Interviewer: The target is Protein BRANCHLESS TRICHOME-like, from Cucurbita.

Target sequence: MEEEMVMVMMNDDTSPRWKLYENPFYINTPHKSSTTNGNPFKRRMDWELHLERNHILELQTQLRYERKARKKVESLAKRLLKELNEERKQREAMEGVCHELATHISSHQPHKEIQEERNMLRLAPALREERLQMKLAEVKTVFEHMLSQLQSETTTTFPGGGRYGRRRD

Starting minibinder sequence: MSLFSRAPQLSPEQQEKGVAFLRALLRKARRVYPGNPRKIRELHRIILRWARNNGIDTDEVLAGAR

The two are predicted to dock like this:
């Protein structure tokens, strides 16, 4: 089973300690031009610095969106856990009501009332499971939307470079 | 978009059975604790909150549980 997102973030067996930052940004092969203003090497250097600056800005934007997505997922998880806990409390309170009323009432017609109570308690778990599945589906939809929005914004805002020609997505 | 705004949708049969069951519980609470309106109100609150969170029509439940 392959890790999906971890491959981008983790430094497992493919973590050669960020070879992208080892020495790829060292641009040191300018011709030894002796001119000054209007120097072709200076103009190329300025253009290359502009490209690198734009790439850094894109990475900063992507990091900001990834932080936003992470924060939203964490907030969503907290709300889901809180709602699951509240639903558990409501279920336990209702089960307590049913038990209290069943044990306090005379048993003159226990079979009919007990069977109806048992049928309703079975219905309640089914309704809770359906409600949980609906909420899980909504969480998944929100998560996929945030990922799609993040991918779309990083792809469309990148002005260009070596990777520019690969824009299929 | 609100994650928690949706209530479950019940079939008409589930709605009818749920309403009948909860009406019986509301009446049972009054039978078990006659003369204790505070306890009756507490039990009714729990029952009606459960009804709302499970998509059971609380107006229908109350209409038959006088």
């Amino acid at each position: 089973m392959e890790e999906e997102m971890v491959m981008v973030m983790m430094n497992d067996d493919t973590s050669p300690r960020w070879k992208l930052y080892e020495n790829p940004f060292y641009i040191n092969t300018p011709h030894k031009s002796s001119t000054t203003n209007g120097n072709p090497f200076k103009r190329r250097m300025d253009w290359e610095l502009h490209l690198e600056r734009n790439h850094i800005l894109e990475l900063q934007t992507q990091l900001r969106y990834e932080r936003k997505a992470r924060k939203k997922v964490e907030s969503l998880a907290k709300r889901l856990l809180k709602e699951l806990n509240e639903e558990r409390k409501q279920r336990e309170a209702m089960e307590g009501v049913c038990h209290e009323l069943a044990t306090h009432i005379s048993s003159h017609q226990p079979h009919k009332e007990i069977q109806e109570e048992r049928n309703m308690l079975r219905l309640a778990p089914a309704l809770r499971e359906e409600r949980l599945q609906m909420k899980l589906a909504e969480v998944k939809t929100v998560f996929e939307h945030m990922l799609s929005q993040l991918q779309s914004e990083t792809t469309t805002t990148f002005p260009g470079g070596g990777r520019y020609g690969r824009r299929r997505d | 978009m609100s994650l928690f705004s949706r209530a479950p949708q019940l079939s008409p049969e589930q709605q009818e059975k749920g309403v009948a069951f909860l009406r019986a519980l509301l009446r049972k609470a009054r039978r078990v604790y006659p003369g204790n309106p505070r306890k009756i109100r507490e039990l009714h609150r729990i029952i009606l909150r459960w009804a709302r969170n499970n998509g059971i029509d609380t107006d229908e439940v109350l209409a038959g549980a006088r």

Designer: All structures and mutation effects here come from computational prediction, not measurement.

Interviewer: What do the binder mutations L3F and I46K do?

Designer: They are predicted to impair binding. Leu3, in helix 1, originally touches the target's Leu76, Glu138 and Val139, while Ile46, in helix 3, meets target Ala93 and Val97. A charge may suit that nonpolar pair poorly, but the candidate has no reliable placement to show it.

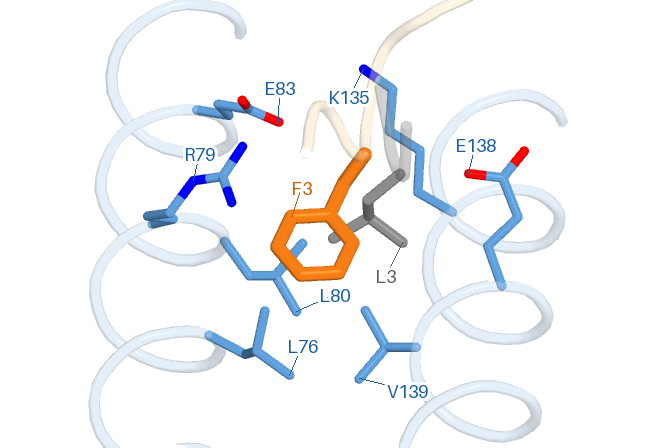
L3F, with the old side chain in gray, the new one in orange, and target residues including Leu76, Glu138 and Val139 in blue. Here and below, any dashes link polar atoms that lie close in one sampled model; the discussion ignores those that don't recur across predictions.

Interviewer: Back on the starting design, what about F4N with L25V?

Designer: The modelled interface deteriorates. Phe4 starts against target Arg79, Glu83 and Lys135, and Leu25, in helix 2, against target Met94 and Cys98. Both replacements are smaller and could give up packing, though their positions are uncertain.

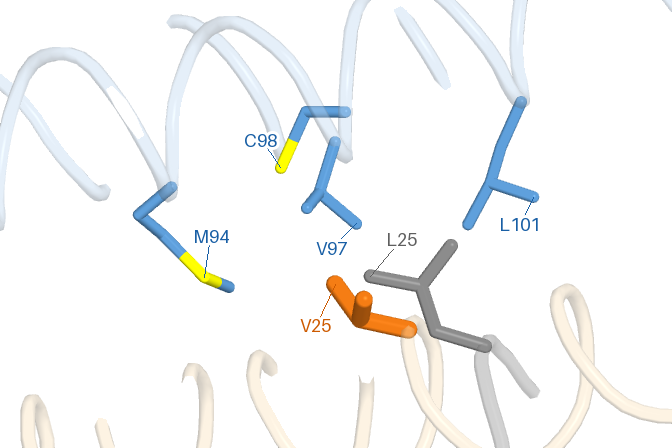
L25V near target Met94, Val97, Cys98 and Leu101.

Interviewer: And F4L, R31L, K39F and L43Q together?

Designer: That set is computed to be unfavorable. Besides shrinking Phe4, it removes the charges that pair Arg31 with target Glu113 and Lys39 with target Glu100, and replaces Leu43, which touches target Val97, with a polar residue. No dependable complex emerges, and no single mutation can be blamed.

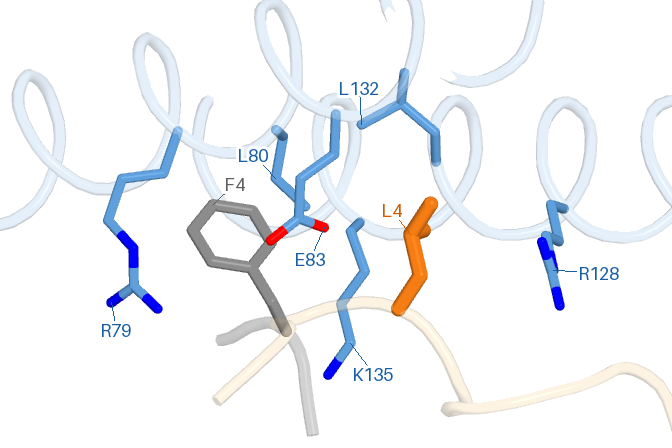
F4L near target Arg79, Glu83 and Lys135.

Interviewer: How do L3H, I47W and N53D fare?

Designer: They are predicted to be very damaging, leaving the binder's position unresolved. Tryptophan may be too bulky where Ile47 meets target Met94 and Val97. Aspartate could upset Asn53's hydrogen bond to target Gln90, and histidine makes the Leu3 site more polar.

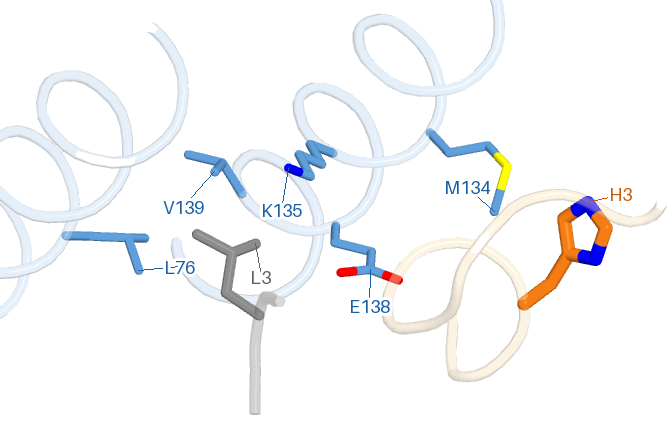
L3H overlaid on the earlier pose, near target Leu76, Glu138 and Val139.

Interviewer: What happens with A7L, I47M and N54E?

Designer: The modelled interface improves, making this the best design so far. Ala7 has no consistent partner, whereas Leu7 reaches target Met134, Lys135 and Glu138. Met47 keeps isoleucine's contacts. Asn54 only grazes target Leu127, but Glu54 forms salt bridges with target Arg131 and Lys135, which may outweigh repulsion from nearby target Glu87. The binder also shifts, and credit belongs to the set.

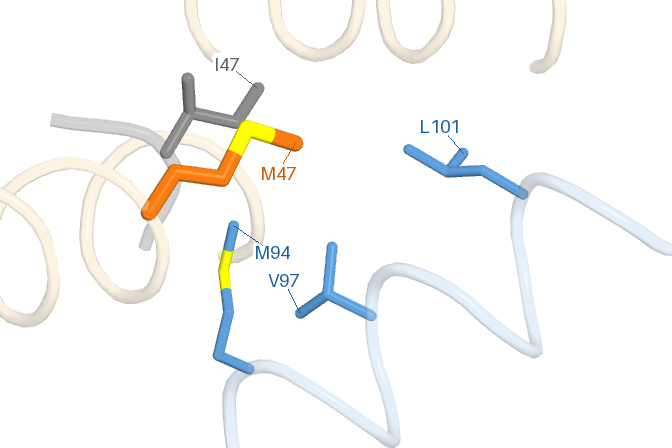
I47M beside target Met94, Val97 and Leu101.

Interviewer: Building on that, what about A24F and W50Y?

Designer: They are predicted to be tolerated, with little net change, and neither is kept. Phe24 extends alanine's contact with target Met120 to Glu117 and Leu121. Tyr50, like tryptophan, lies against target Met94 and Arg128. The wider contact brings no evident benefit in this pairing.

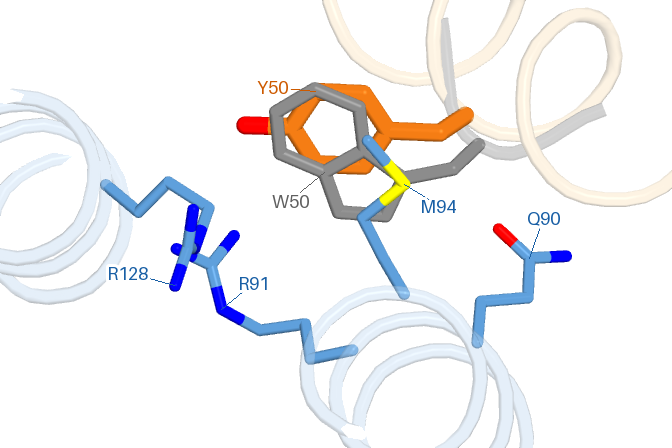
W50Y among target Gln90, Met94 and Arg128.

Interviewer: What comes of F4D, L10I and K28R?

Designer: They are computed to be strongly unfavorable, with no trustworthy placement. Aspartate puts a negative charge where Phe4 touches target Glu83 and Val139, a plausible mismatch. The other mutations could disturb Leu10's contact with target Arg131, or Lys28's bonds to target Glu117 and the His104 backbone.

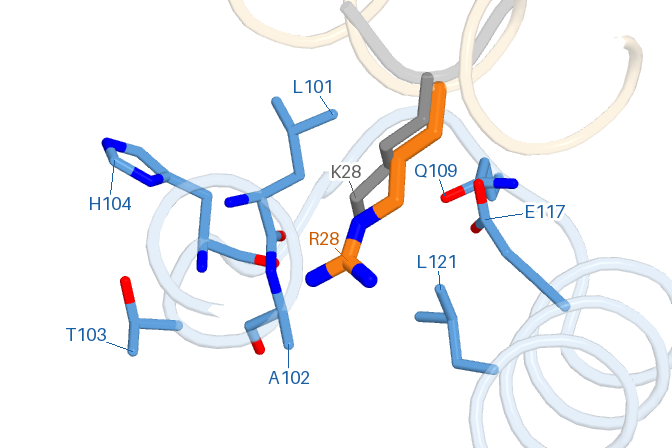
K28R overlaid on the earlier pose, near target Leu101, His104 and Glu117.

Interviewer: And the candidate with R6M, F21E, L43Y and E54A?

Designer: It is predicted to impair binding severely. The new contacts are uncertain, but Ala54 cannot keep glutamate's salt bridges, and Glu21 brings charge where phenylalanine meets the target's nonpolar Met94, Met120 and Ala124. Arg6's contact with target Glu138 and Leu43's with target Val97 are also at stake.

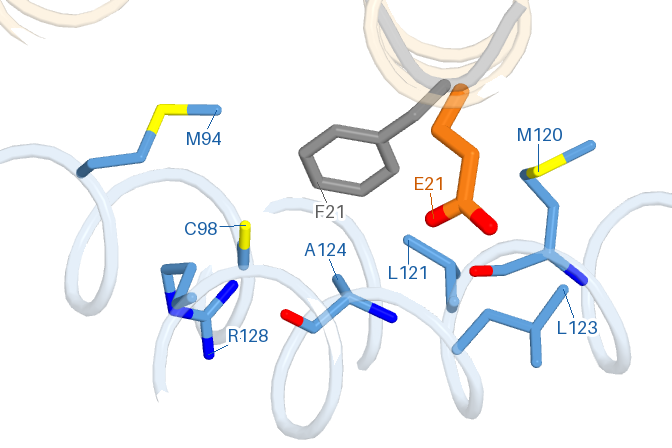
F21E overlaid on the earlier pose, near target Met94, Met120 and Ala124.

Interviewer: How about K28Y, R31T, K39Y and N53E?

Designer: The modelled interface deteriorates sharply, and no clear arrangement remains. Lys28 and Arg31 pair with target Glu117, and Lys39 with target Glu100, so losing these positive charges probably matters. Glu53 also adds an acid where asparagine hydrogen-bonds to target Glu87 and Gln90.

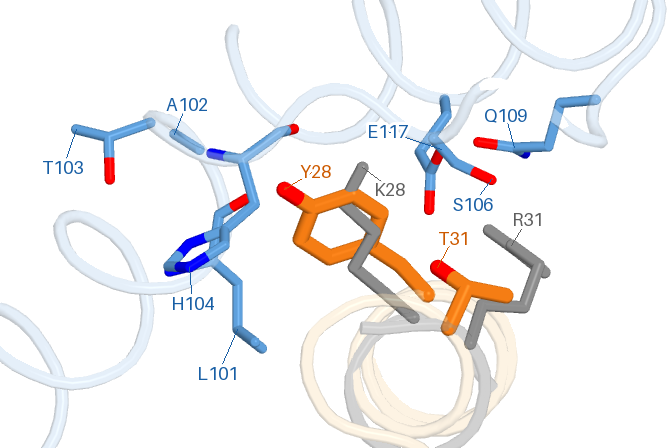
K28Y and R31T overlaid on the earlier pose, near target His104, Gln109 and Glu117.

Interviewer: What do P8V and G18Q do?

Designer: They are predicted to improve binding, and both carry forward. Val8, in a loop, retains proline's backbone hydrogen bond to target Arg131 and adds packing against target Met134, Lys135 and Glu138, while binder Leu7 lets go of Met134 and Lys135. Gly18 only brushes target Leu127, and Gln18 has no steady partner, though replacing glycine might stabilize helix 2.

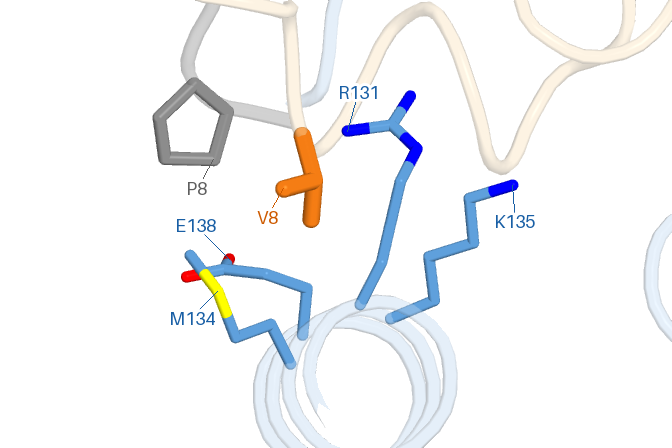
P8V beside target Arg131, Met134, Lys135 and Glu138.

Interviewer: What about L7I with A24G?

Designer: This pair is computed to be unfavorable. Ile7 keeps leucine's contact with target Glu138 but loses target Met1, and Gly24 loses alanine's faint touch on target Met120. Both replacements also favor helices less, which may contribute.

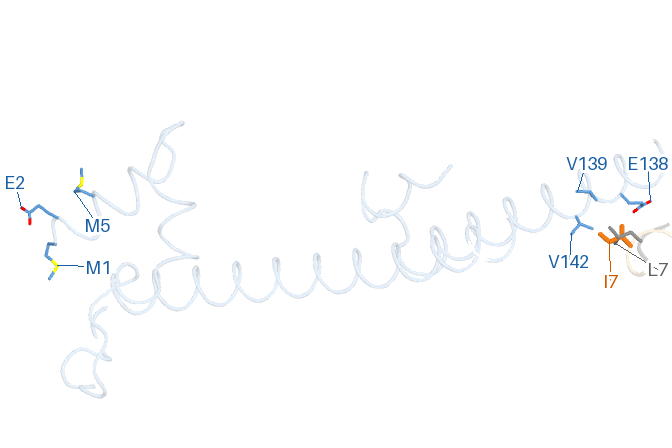
L7I near target Met1, Met5 and Glu138.

Interviewer: And F4L by itself?

Designer: It is predicted to be advantageous and joins the best design so far. Leu4 stays against target Glu83, Leu84, Glu87 and Lys135, giving up Leu80 and Val139. Binder Ser5 gains a hydrogen bond to target Lys135, and Leu25 reaches target Leu101. Perhaps the smaller side chain lets its neighbors settle better.

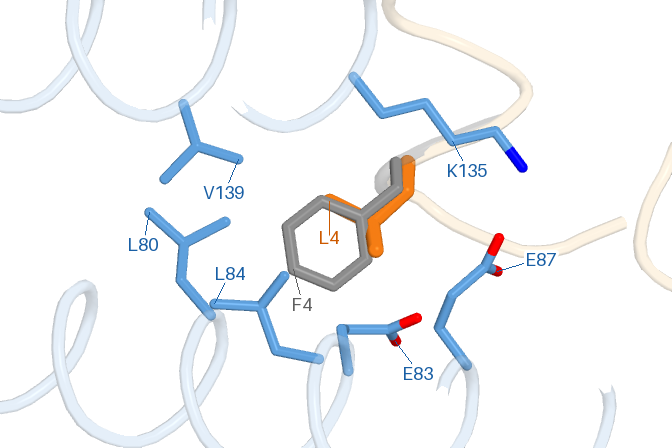
F4L among target Glu83, Leu84, Glu87 and Lys135.

Interviewer: Where do L3I, A24F and E54N lead?

Designer: The modelled interface deteriorates. Ile3 adds target Leu80 and Phe24 adds target Glu117 and Leu121, but neutral Asn54, though still touching target Arg131, loses the salt bridges to it and Lys135. Binder Ser5's hydrogen bond also disappears. Those polar losses may outweigh the extra packing.

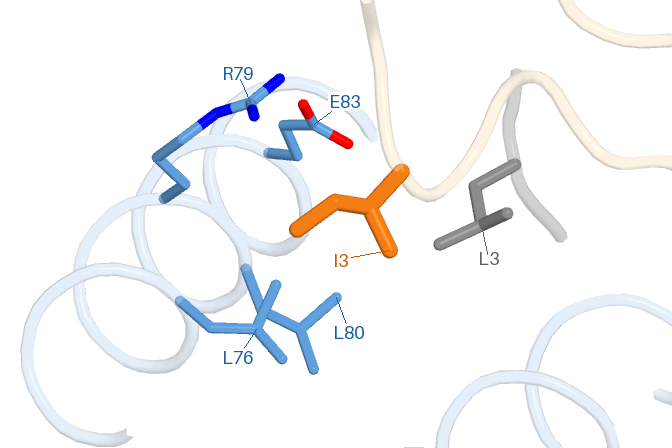
L3I near target Arg79, Leu80 and Glu83, with the old binder overlaid on the new pose.

Interviewer: How does M1P with F21M fare?

Designer: It is predicted to be highly damaging. Binder position 1 has no lasting contact either way. Phe21 spans target Met94, Cys98, Met120 and Ala124, whereas Met21 keeps only Ala124, and the binder shifts. That suggests the ring anchors helix 2 in this design.

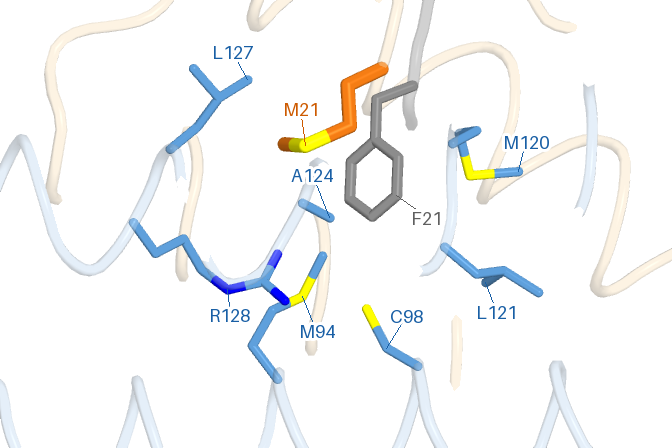
F21M among target Met94, Cys98, Met120 and Ala124.

Interviewer: What is the effect of L10Q, L25M and R31H?

Designer: They are predicted to impair binding. Gln10 rests against target Arg131 as leucine does, and Met25 keeps target Leu101 while exchanging Met94 for Cys98 and Leu121. His31 loses arginine's salt bridge to target Glu117 and only skims target His108 and Gln109. Binder Lys28 also loses its hydrogen bond to the target's His104 backbone, so weaker polar anchoring of helix 2 is a plausible cause.

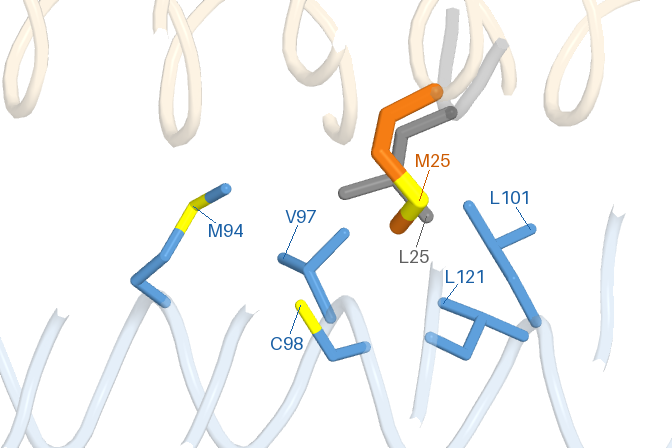
L25M near target Met94, Cys98, Leu101 and Leu121.

Interviewer: What about K17A, F21M, A24F and E60R?

Designer: The combination is computed to be favorable and becomes the best design so far. Ala17 touches target Leu127, which lysine does not. Met21 trades phenylalanine's broad footprint for target Ala124 and Leu127, while Phe24 covers target Glu117, Met120 and Leu121. Position 60, in helix 4, stays without a steady contact. The new ring at 24 may compensate for the one lost at 21, since earlier candidates carrying just one of these two mutations bring no gain, but their other changes cloud that comparison.

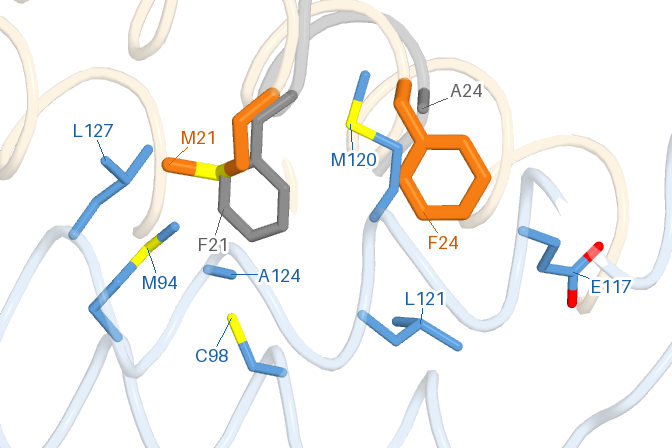
F21M and A24F among target Glu117, Met120, Leu121, Ala124 and Leu127.

Interviewer: And L4F alone?

Designer: Restoring the ring is predicted to impair binding, so Leu4 stays. Phe4 keeps all of leucine's partners and regains target Leu80 and Val139, so the contacts do not explain the decline. Still, both isolated swaps at this position favor leucine.

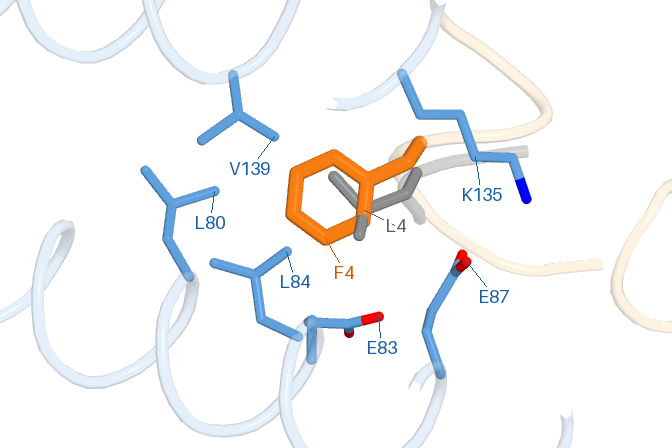
L4F among target Leu80, Glu83, Leu84, Glu87, Lys135 and Val139.

Interviewer: What happens with Y33K and E54R?

Designer: The modelled interface deteriorates greatly, and the binder sits in a different orientation. Tyr33, in a loop, lies against target Glu100 and hydrogen-bonds to it, whereas Lys33 finds no consistent partner. Arg54 gives up glutamate's salt bridges to target Arg131 and Lys135 and pairs with target Glu100 instead. Repulsion from those two basic residues may help drive the rearrangement.

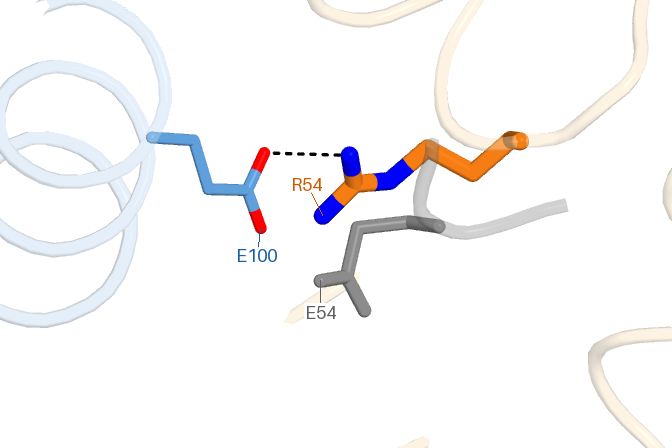
E54R with target Glu100, the old binder overlaid on the new pose.

Interviewer: How about S2I, L4D, K39F and E54R?

Designer: This candidate is computed to be strongly unfavorable and cannot be placed reliably. Ile2 lacks the hydroxyl of Ser2, which hydrogen-bonds to target Glu87, and Asp4 puts an acid where leucine meets target Glu83, Leu84 and Glu87. Phe39 cannot form lysine's salt bridge to target Glu100, and Arg54 again reverses the charge facing target Arg131 and Lys135. Any of these could contribute.

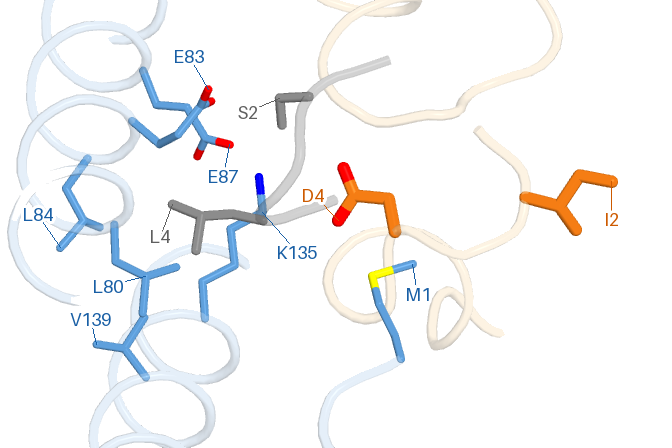
L4D and S2I overlaid on the earlier pose, near target Glu83, Leu84 and Glu87.

Interviewer: Which design is best overall?

Designer: It is the one carrying F4L, A7L, P8V, K17A, G18Q, F21M, A24F, I47M, N54E and E60R. It is predicted to bind far better than the starting design, and its interface is modelled with confidence.

Final sequence: MSLLSRLVQLSPEQQEAQVAMLRFLLRKARRVYPGNPRKIRELHRIMLRWARNEGIDTDRVLAGAR

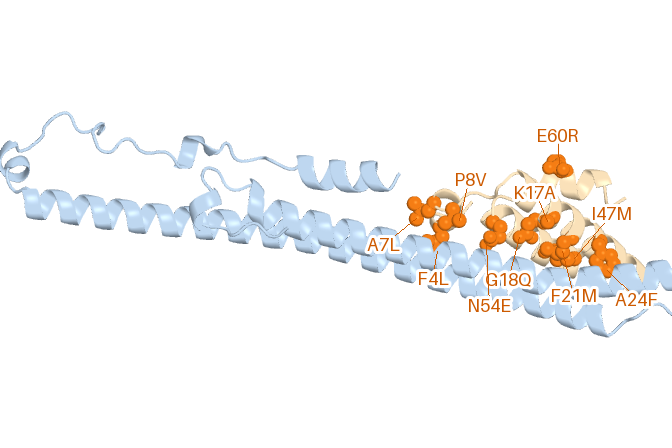
The whole final complex, with the target in pale blue, the binder in pale orange, and side chains that differ from the start as orange spheres.

Interviewer: So what does this target want from a binder?

Designer: The predictions favor a nonpolar center flanked by matched charges. In helix 3, binder Leu43, Ile46, Met47 and Trp50 cover the target patch around Ala93, Met94 and Val97. In helix 2, Ala17, Met21 and Phe24 together cover target Met120, Leu121, Ala124 and Leu127, while Leu25 and Val32 meet target Cys98 and Leu101. Near the binder's N-terminus, leucine is preferred to phenylalanine at position 4, and Val8 lies against target Met134.

Around that center, they favor an acid at binder position 54, facing target Arg131 and Lys135, and basic side chains at 28 and 31 for target Glu117 and at 39 for target Glu100. Binder Tyr33 and Asn53 add hydrogen bonds to target Glu100 and Gln90, respectively.

The predictions argue against removing or reversing those charges, putting acids at binder positions 4, 21 or 53, and dropping the ring at 21 without supplying one at 24, although each of these warnings comes from candidates with more than one mutation.